# Substitutions in a nanobody against a bacterial cyclophilin-like protein

The target is a bacterial cyclophilin-like domain-containing protein.

Target sequence: MKKMKITANDRHFTANLEENATTAALLSQLPLTLPMLNLYNRELTYRFQQALPANEAHTTGYAVGDIAYWTPRHSLVIFYEQTGEVISNLQKIGHINAGDLKQFRSSRNIKMQFEED

Starting nanobody, numbered sequentially along the chain: EVQLVESGGGVVQPGGSLRLSCAASGFTFKNSEMYWYRQAAGIERELIASILDEENIYYVKSVKGRFTISRDNSENTMYLQMNSLRAEDTGLYYCAKDKWFDDDYGDLPPDDFLYWGQGTLVTVSS

This is the structural model for those sequences.
């Protein structure tokens, strides 16, 4: 099981990553520091200029702590709140298994650092 | 240069309707995700709706069912149809787009992700 460390506002999070083409492509680019846009009182997102491979994208819901890739806008997404939507073209990447996600409910954009653990 | 110009604001009674427009230039409009934000006095701007295309539209809960976002890519214009207006819908309404595809997107400070219009005022009062 591959792991990723995430740092935001001097706070640390750990995610377990699924094994797929999307996670392999993401890991090959680490470490990254990404300015994350806070949207919908639901998610933090960053839109890559070049698409990542996504062989298993489908229409699905999400859970708090999920990390996913939304193909239409090349977006890395971290869900911090459940608001009940089902999202098209969503590729699962992983899940945050440690860290407090409540801080992201502030609706503020935030810079995040991503490192292979 | 990116320009976003909102229009269509005004004074309306509760229960009334308004249609806002956002005229866009300086970028490839049809490829861009577009946003409506609003700001009531003394409050931070609130995202209320977004549109990429007909299959990818979002509304915040407080406006879902009352507001409709749309776009006309041939006219480079986004719209917000606002029905069943209430006093709490009063505020300054902004069109926005993210800076995706800009060369410096990954280097931007957290509060500099968006291009903004000048805003159009909506007042809902008796």

All structures and binding effects here are computed, not measured.

## D98N and G106I

Q: In the binder's CDR3, Asp98 forms salt bridges with target Arg47 and Arg73, while Gly106 grazes target Pro35 and Tyr46. Would D98N with G106I be expected to raise or lower binding?

A: Lower it, most likely. Ile106 reaches target Thr33 and Lys111, but the pose shifts and neutral Asn98 loses the salt bridges. Either substitution could be responsible.

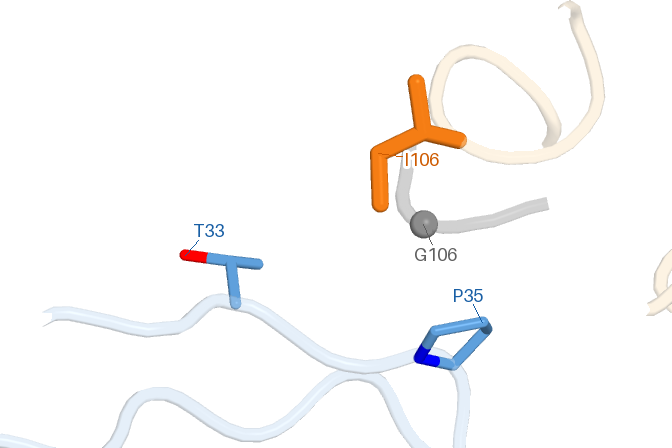
G106I near target Pro35 and Thr33, with the old binder overlaid on the new pose (old side chain gray, new orange, target blue). Here and below, any dashes link polar atoms that lie close in one sampled model; some don't hold up in repeat predictions, and the text doesn't count them.

## F101G

Q: CDR3's Phe101 only brushes target Gln49. Does F101G compromise recognition?

A: Yes, predicted recognition falls below that of the starting design. Gly101 also brushes Gln49, so the contacts do not explain the loss.

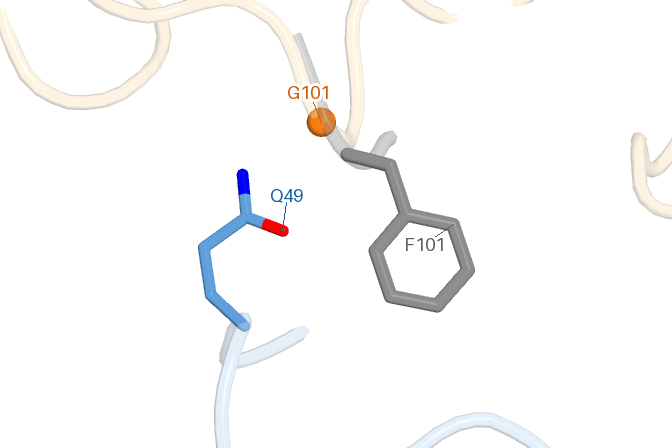
F101G beside target Gln49.

## G106E and F113L

Q: In CDR3, Gly106 skims target Pro35 and Tyr46, and Phe113 rests on target Pro35, Met36, Leu37 and Asn109. Do G106E and F113L strengthen binding?

A: Yes, predicted binding strengthens greatly, and both are carried forward. Glu106 packs against and hydrogen-bonds to target Tyr46, while Leu113 keeps its predecessor's partners except Met36. The new polar contact, a better fit for the smaller leucine, or both may account for the gain.

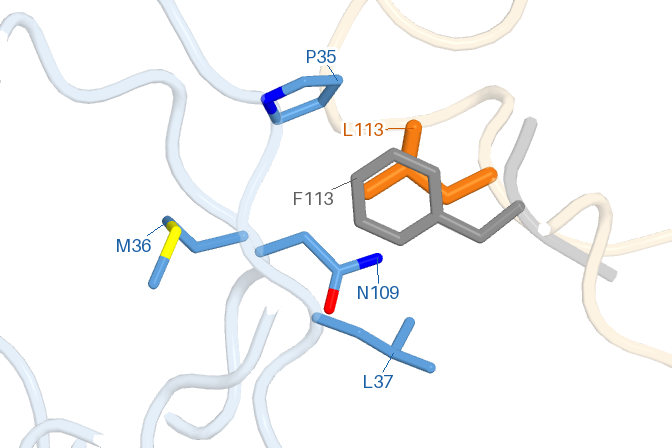
F113L against target Pro35, Met36, Leu37 and Asn109.

## F101G after G106E and F113L

Q: Binder Phe101 now lies against target Arg47 and Gln49. Does the F101G variant improve on the best design so far?

A: No; modelled binding is about the same. Gly101 gives up that packing, but hydrogen bonds from binder Tyr35 to target Arg47 and binder Ser50 to target Tyr40 may compensate.

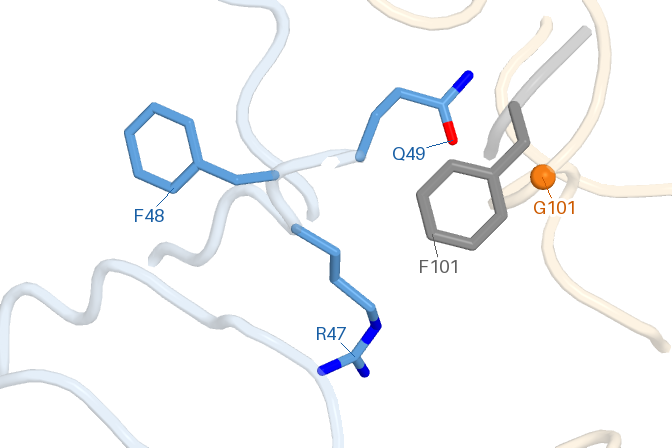
F101G near target Arg47, Phe48 and Gln49.

## D98W and P110A

Q: CDR3's Asp98 now just grazes target Leu37. Binder Pro110 contacts target Asn109 and Ile110, its backbone hydrogen-bonding to the former. Would D98W with P110A be expected to raise or lower binding?

A: Lower it sharply, most likely. No reliable bound arrangement emerges. Tryptophan may crowd the interface, or losing proline may loosen the loop.

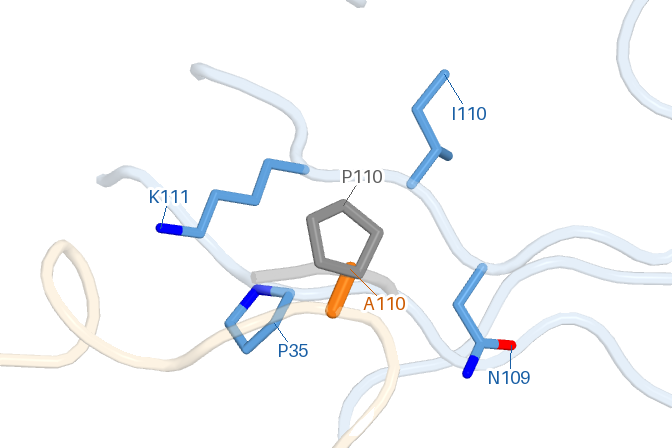
P110A with target Asn109, Ile110 and Lys111.

## Y58F and P109E

Q: CDR2's Tyr58 leans on target Tyr40 and hydrogen-bonds to its backbone, while CDR3's Pro109 scarcely reaches target Lys111. Do Y58F and P109E compromise recognition?

A: Yes, predicted recognition suffers. Glu109 gains a salt bridge to Lys111, and Phe58 contacts target Tyr40 and Trp70 without the hydrogen bond. Losing the hydroxyl or proline's rigidity may outweigh the gains.

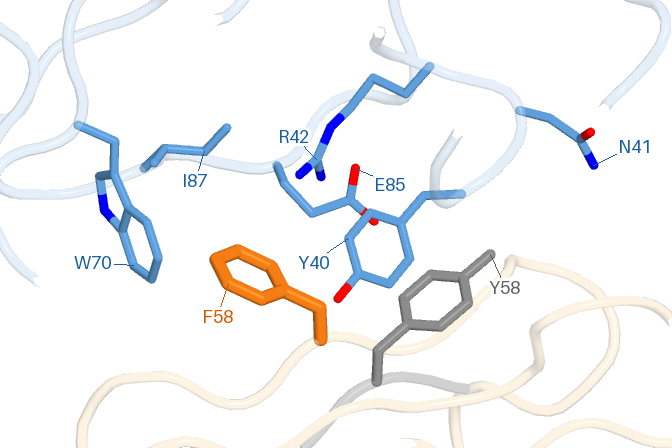
Y58F near target Tyr40 and Trp70.

## S50R and F101L

Q: CDR2's Ser50 lightly touches target Tyr40, and binder Phe101 rests on target Arg47 and Gln49. Do S50R and F101L strengthen binding?

A: No, predicted binding gets much weaker, and the binder cannot be placed confidently. A long, positive side chain may fit poorly beside Tyr40 on this arginine-rich surface, though F101L could contribute.

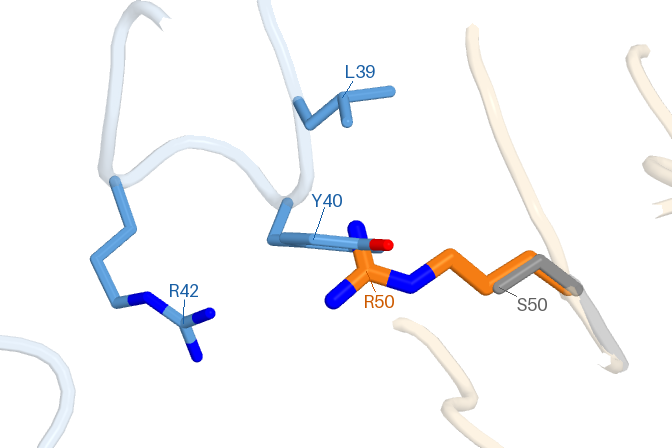
S50R near target Leu39, Tyr40 and Arg42, with the variant overlaid on the earlier pose.

## L113Y

Q: Binder Leu113 sits against target Pro35, Leu37 and Asn109. Does the L113Y variant represent an improvement?

A: No, a large predicted regression. Tyr113 adds target Met36, but binder Glu106 and Pro110 lose packing with target Tyr46 and Ile110, respectively. A bulky, polar-tipped ring probably suits this largely nonpolar patch less well than leucine.

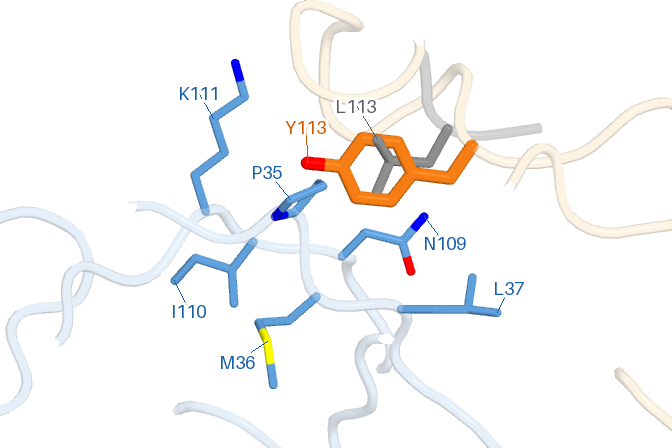
L113Y against target Pro35, Met36, Leu37 and Asn109.

## W100E

Q: CDR3's Trp100 covers target Leu37, Thr45 and Arg47. Would W100E be expected to raise or lower binding?

A: Neither; it would likely leave binding about unchanged. Glu100 trades that packing for a salt bridge with target Arg73, apparently an even exchange.

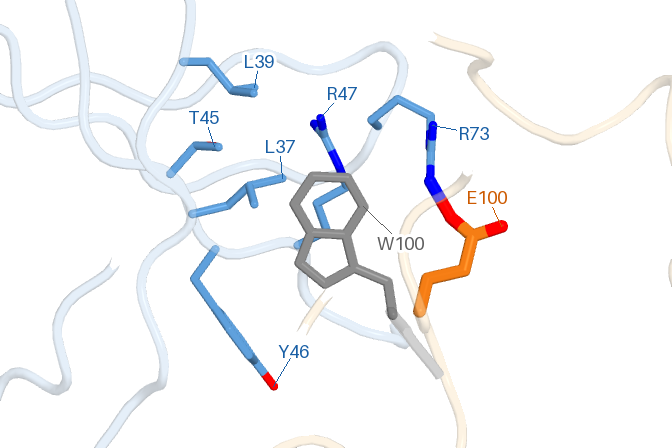
W100E among target Leu37, Thr45, Arg47 and Arg73.

## W100D

Q: Binder Trp100 remains on target Leu37, Thr45 and Arg47. Does W100D, with its shorter acid, compromise recognition?

A: No, predicted recognition is essentially unaffected. Asp100 touches Arg47 and pairs with target Arg73, so charge attraction again seems to offset lost packing. Tryptophan stays.

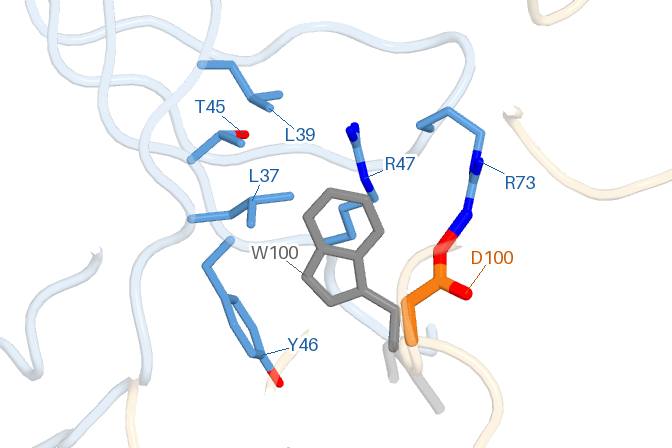
W100D among target Leu37, Thr45, Arg47 and Arg73.

## E33M

Q: CDR1's Glu33 hydrogen-bonds to target Tyr40 and forms salt bridges with target Arg47 and Arg73. Does E33M strengthen binding?

A: Yes, it strengthens predicted binding and is kept. Met33 settles on target Trp70, while binder Asn31, Tyr35 and Ser50 regain hydrogen bonds to target Arg73, Arg47 and Tyr40, respectively. Methionine plausibly adds hydrophobic contact without the cost of stripping water from a charge, while glutamate's former partners still find polar contacts.

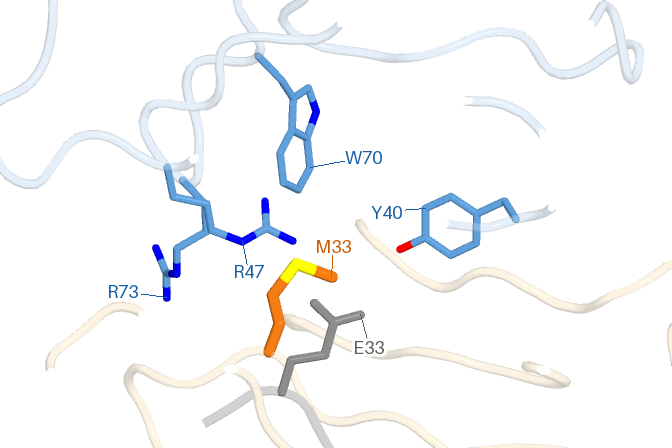
E33M among target Tyr40, Arg47, Trp70 and Arg73.

## P110T

Q: Binder Pro110 lies along target Asn109, Ile110 and Lys111. Does the P110T variant represent an improvement?

A: No; computed binding is neither better nor worse. Thr110 preserves this packing and the backbone hydrogen bond to Asn109, suggesting that proline's ring is dispensable.

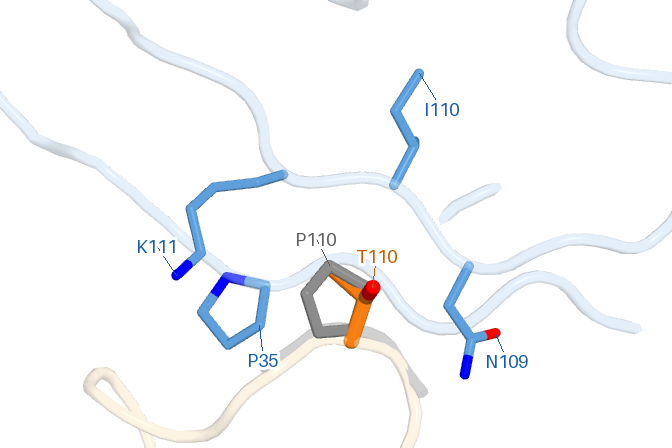
P110T alongside target Asn109, Ile110 and Lys111.

## S50Y

Q: Binder Ser50 now nestles against target Tyr40 and hydrogen-bonds to it. Would S50Y be expected to raise or lower binding?

A: Lower it greatly, most likely, with no dependable pose. As with arginine, the likely trouble is too much bulk in a space that fits serine.

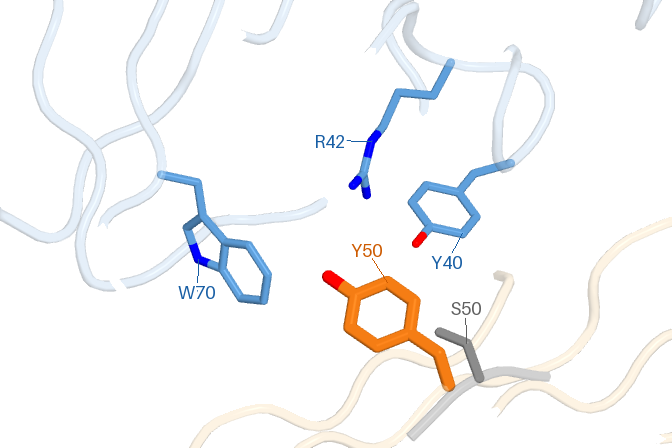
S50Y near target Tyr40, Arg42 and Trp70.

## L113Y after E33M

Q: Binder Leu113 still contacts target Pro35, Leu37 and Asn109. Does L113Y compromise recognition in this setting?

A: Yes, predicted recognition is severely compromised. Tyr113 again adds target Met36, while binder Trp100 loses hydrogen bonds to the target backbone at Arg47 and Phe48. The larger ring may disturb how the rest of CDR3 sits.

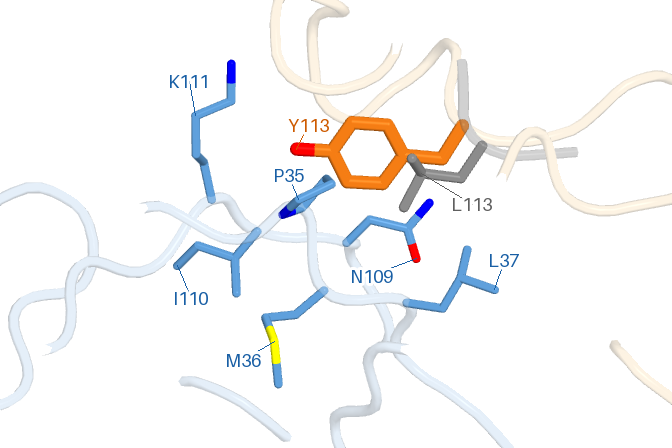
L113Y beside target Pro35, Met36, Leu37 and Asn109.

## Y105F

Q: CDR3's Tyr105 rests against target Tyr46. Does Y105F strengthen binding?

A: No, modelled binding stays about the same. Phe105 keeps the contact, so the ring probably matters more than the hydroxyl.

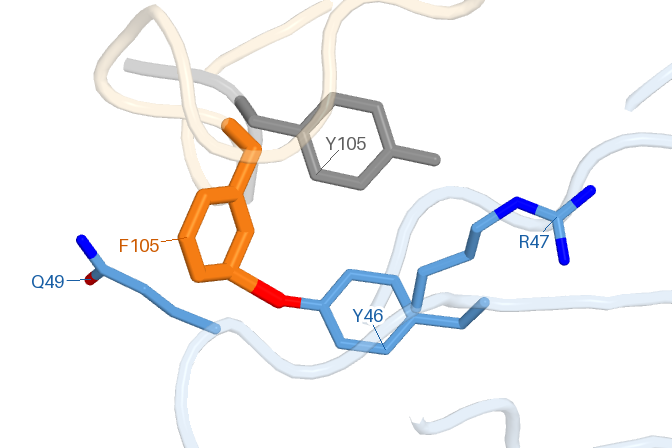
Y105F near target Tyr46, Arg47 and Gln49.

## N31D and L113F

Q: CDR1's Asn31 hydrogen-bonds through its backbone to target Arg73, and binder Leu113 meets target Pro35, Leu37 and Asn109. Is the variant with N31D and L113F an improvement?

A: No, a large predicted regression. Asp31 keeps its bond and Phe113 spreads onto target Met36, Ile110 and Lys111, but binder Met33 leaves target Trp70. The tyrosine variants suggest that bulk at 113 is responsible, although N31D cannot be excluded.

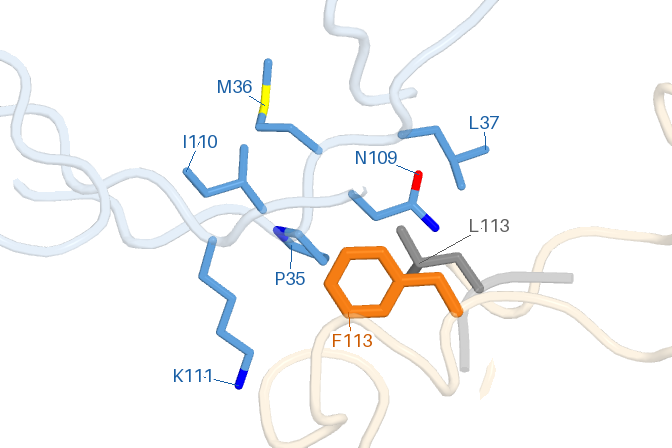
L113F between target Pro35 to Leu37 and Asn109 to Lys111.

## Y58R

Q: Binder Tyr58 packs against target Tyr40. Would Y58R be expected to raise or lower binding?

A: Lower it, most likely. Arg58 still touches Tyr40 but brings a positive charge near target Arg42, which probably repels it.

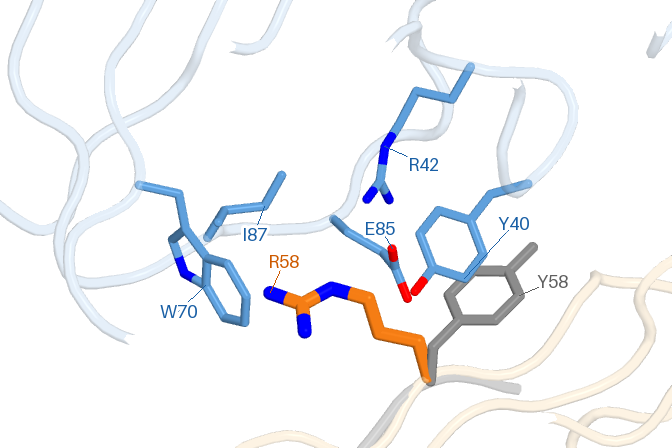
Y58R near target Tyr40 and Arg42.

## W100F and F101G

Q: Binder Trp100 contacts target Arg47, Phe48, Arg73 and His74, hydrogen-bonding to the backbone at Arg47 and Phe48. Binder Phe101 skims target Gln49. Do W100F and F101G compromise recognition?

A: No, predicted recognition improves, and both are kept. Phe100 gives up those hydrogen bonds and lies on target Leu37, Tyr46 and Arg47, while Gly101 still skims Gln49. The smaller ring may fit better, perhaps helped by glycine's flexibility. F101G alone does not help earlier designs, but W100F is never tested alone, so the credit goes to the pair.

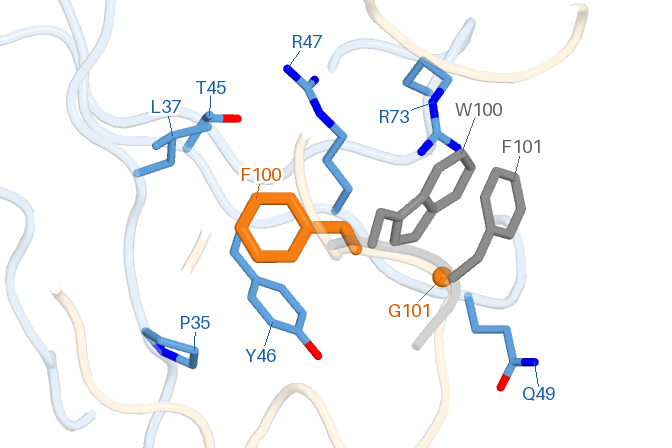
W100F and F101G near target Leu37, Tyr46, Arg47 and Gln49.

## E33M, W100F, F101G, G106E and F113L together

The best design overall carries these five substitutions and is predicted to bind far better than the start, with a confidently modelled interface.

Final sequence: EVQLVESGGGVVQPGGSLRLSCAASGFTFKNSMMYWYRQAAGIERELIASILDEENIYYVKSVKGRFTISRDNSENTMYLQMNSLRAEDTGLYYCAKDKFGDDDYEDLPPDDLLYWGQGTLVTVSS

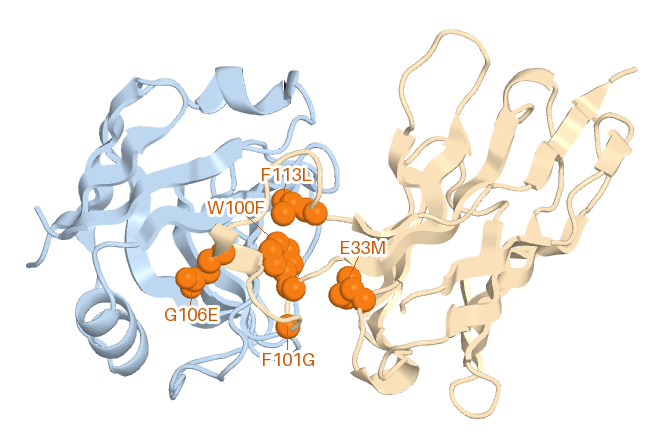
The final complex, with the target pale blue, the binder pale orange and the substituted side chains as orange spheres.

The predictions favor moderately sized hydrophobic side chains: binder Leu113 on target Pro35, Leu37 and Asn109, binder Met33 on target Trp70, and binder Phe100, alongside Gly101, on target Leu37, Tyr46 and Arg47. Either tyrosine or phenylalanine serves at binder position 105, and either proline or threonine at 110. The separate value of Glu106 remains uncertain.

Polar contacts complete the modelled interface. The binder's small Ser50 hydrogen-bonds to target Tyr40, which binder Tyr58 also packs against. Binder Tyr35 and Asp98 engage target Arg47, and framework Glu44 pairs with target Arg108.

The predictions disfavor aromatic rings at binder position 113, bulk at 50 and positive charge at 58. Replacing Asp98 also looks risky, though that evidence comes only from paired substitutions.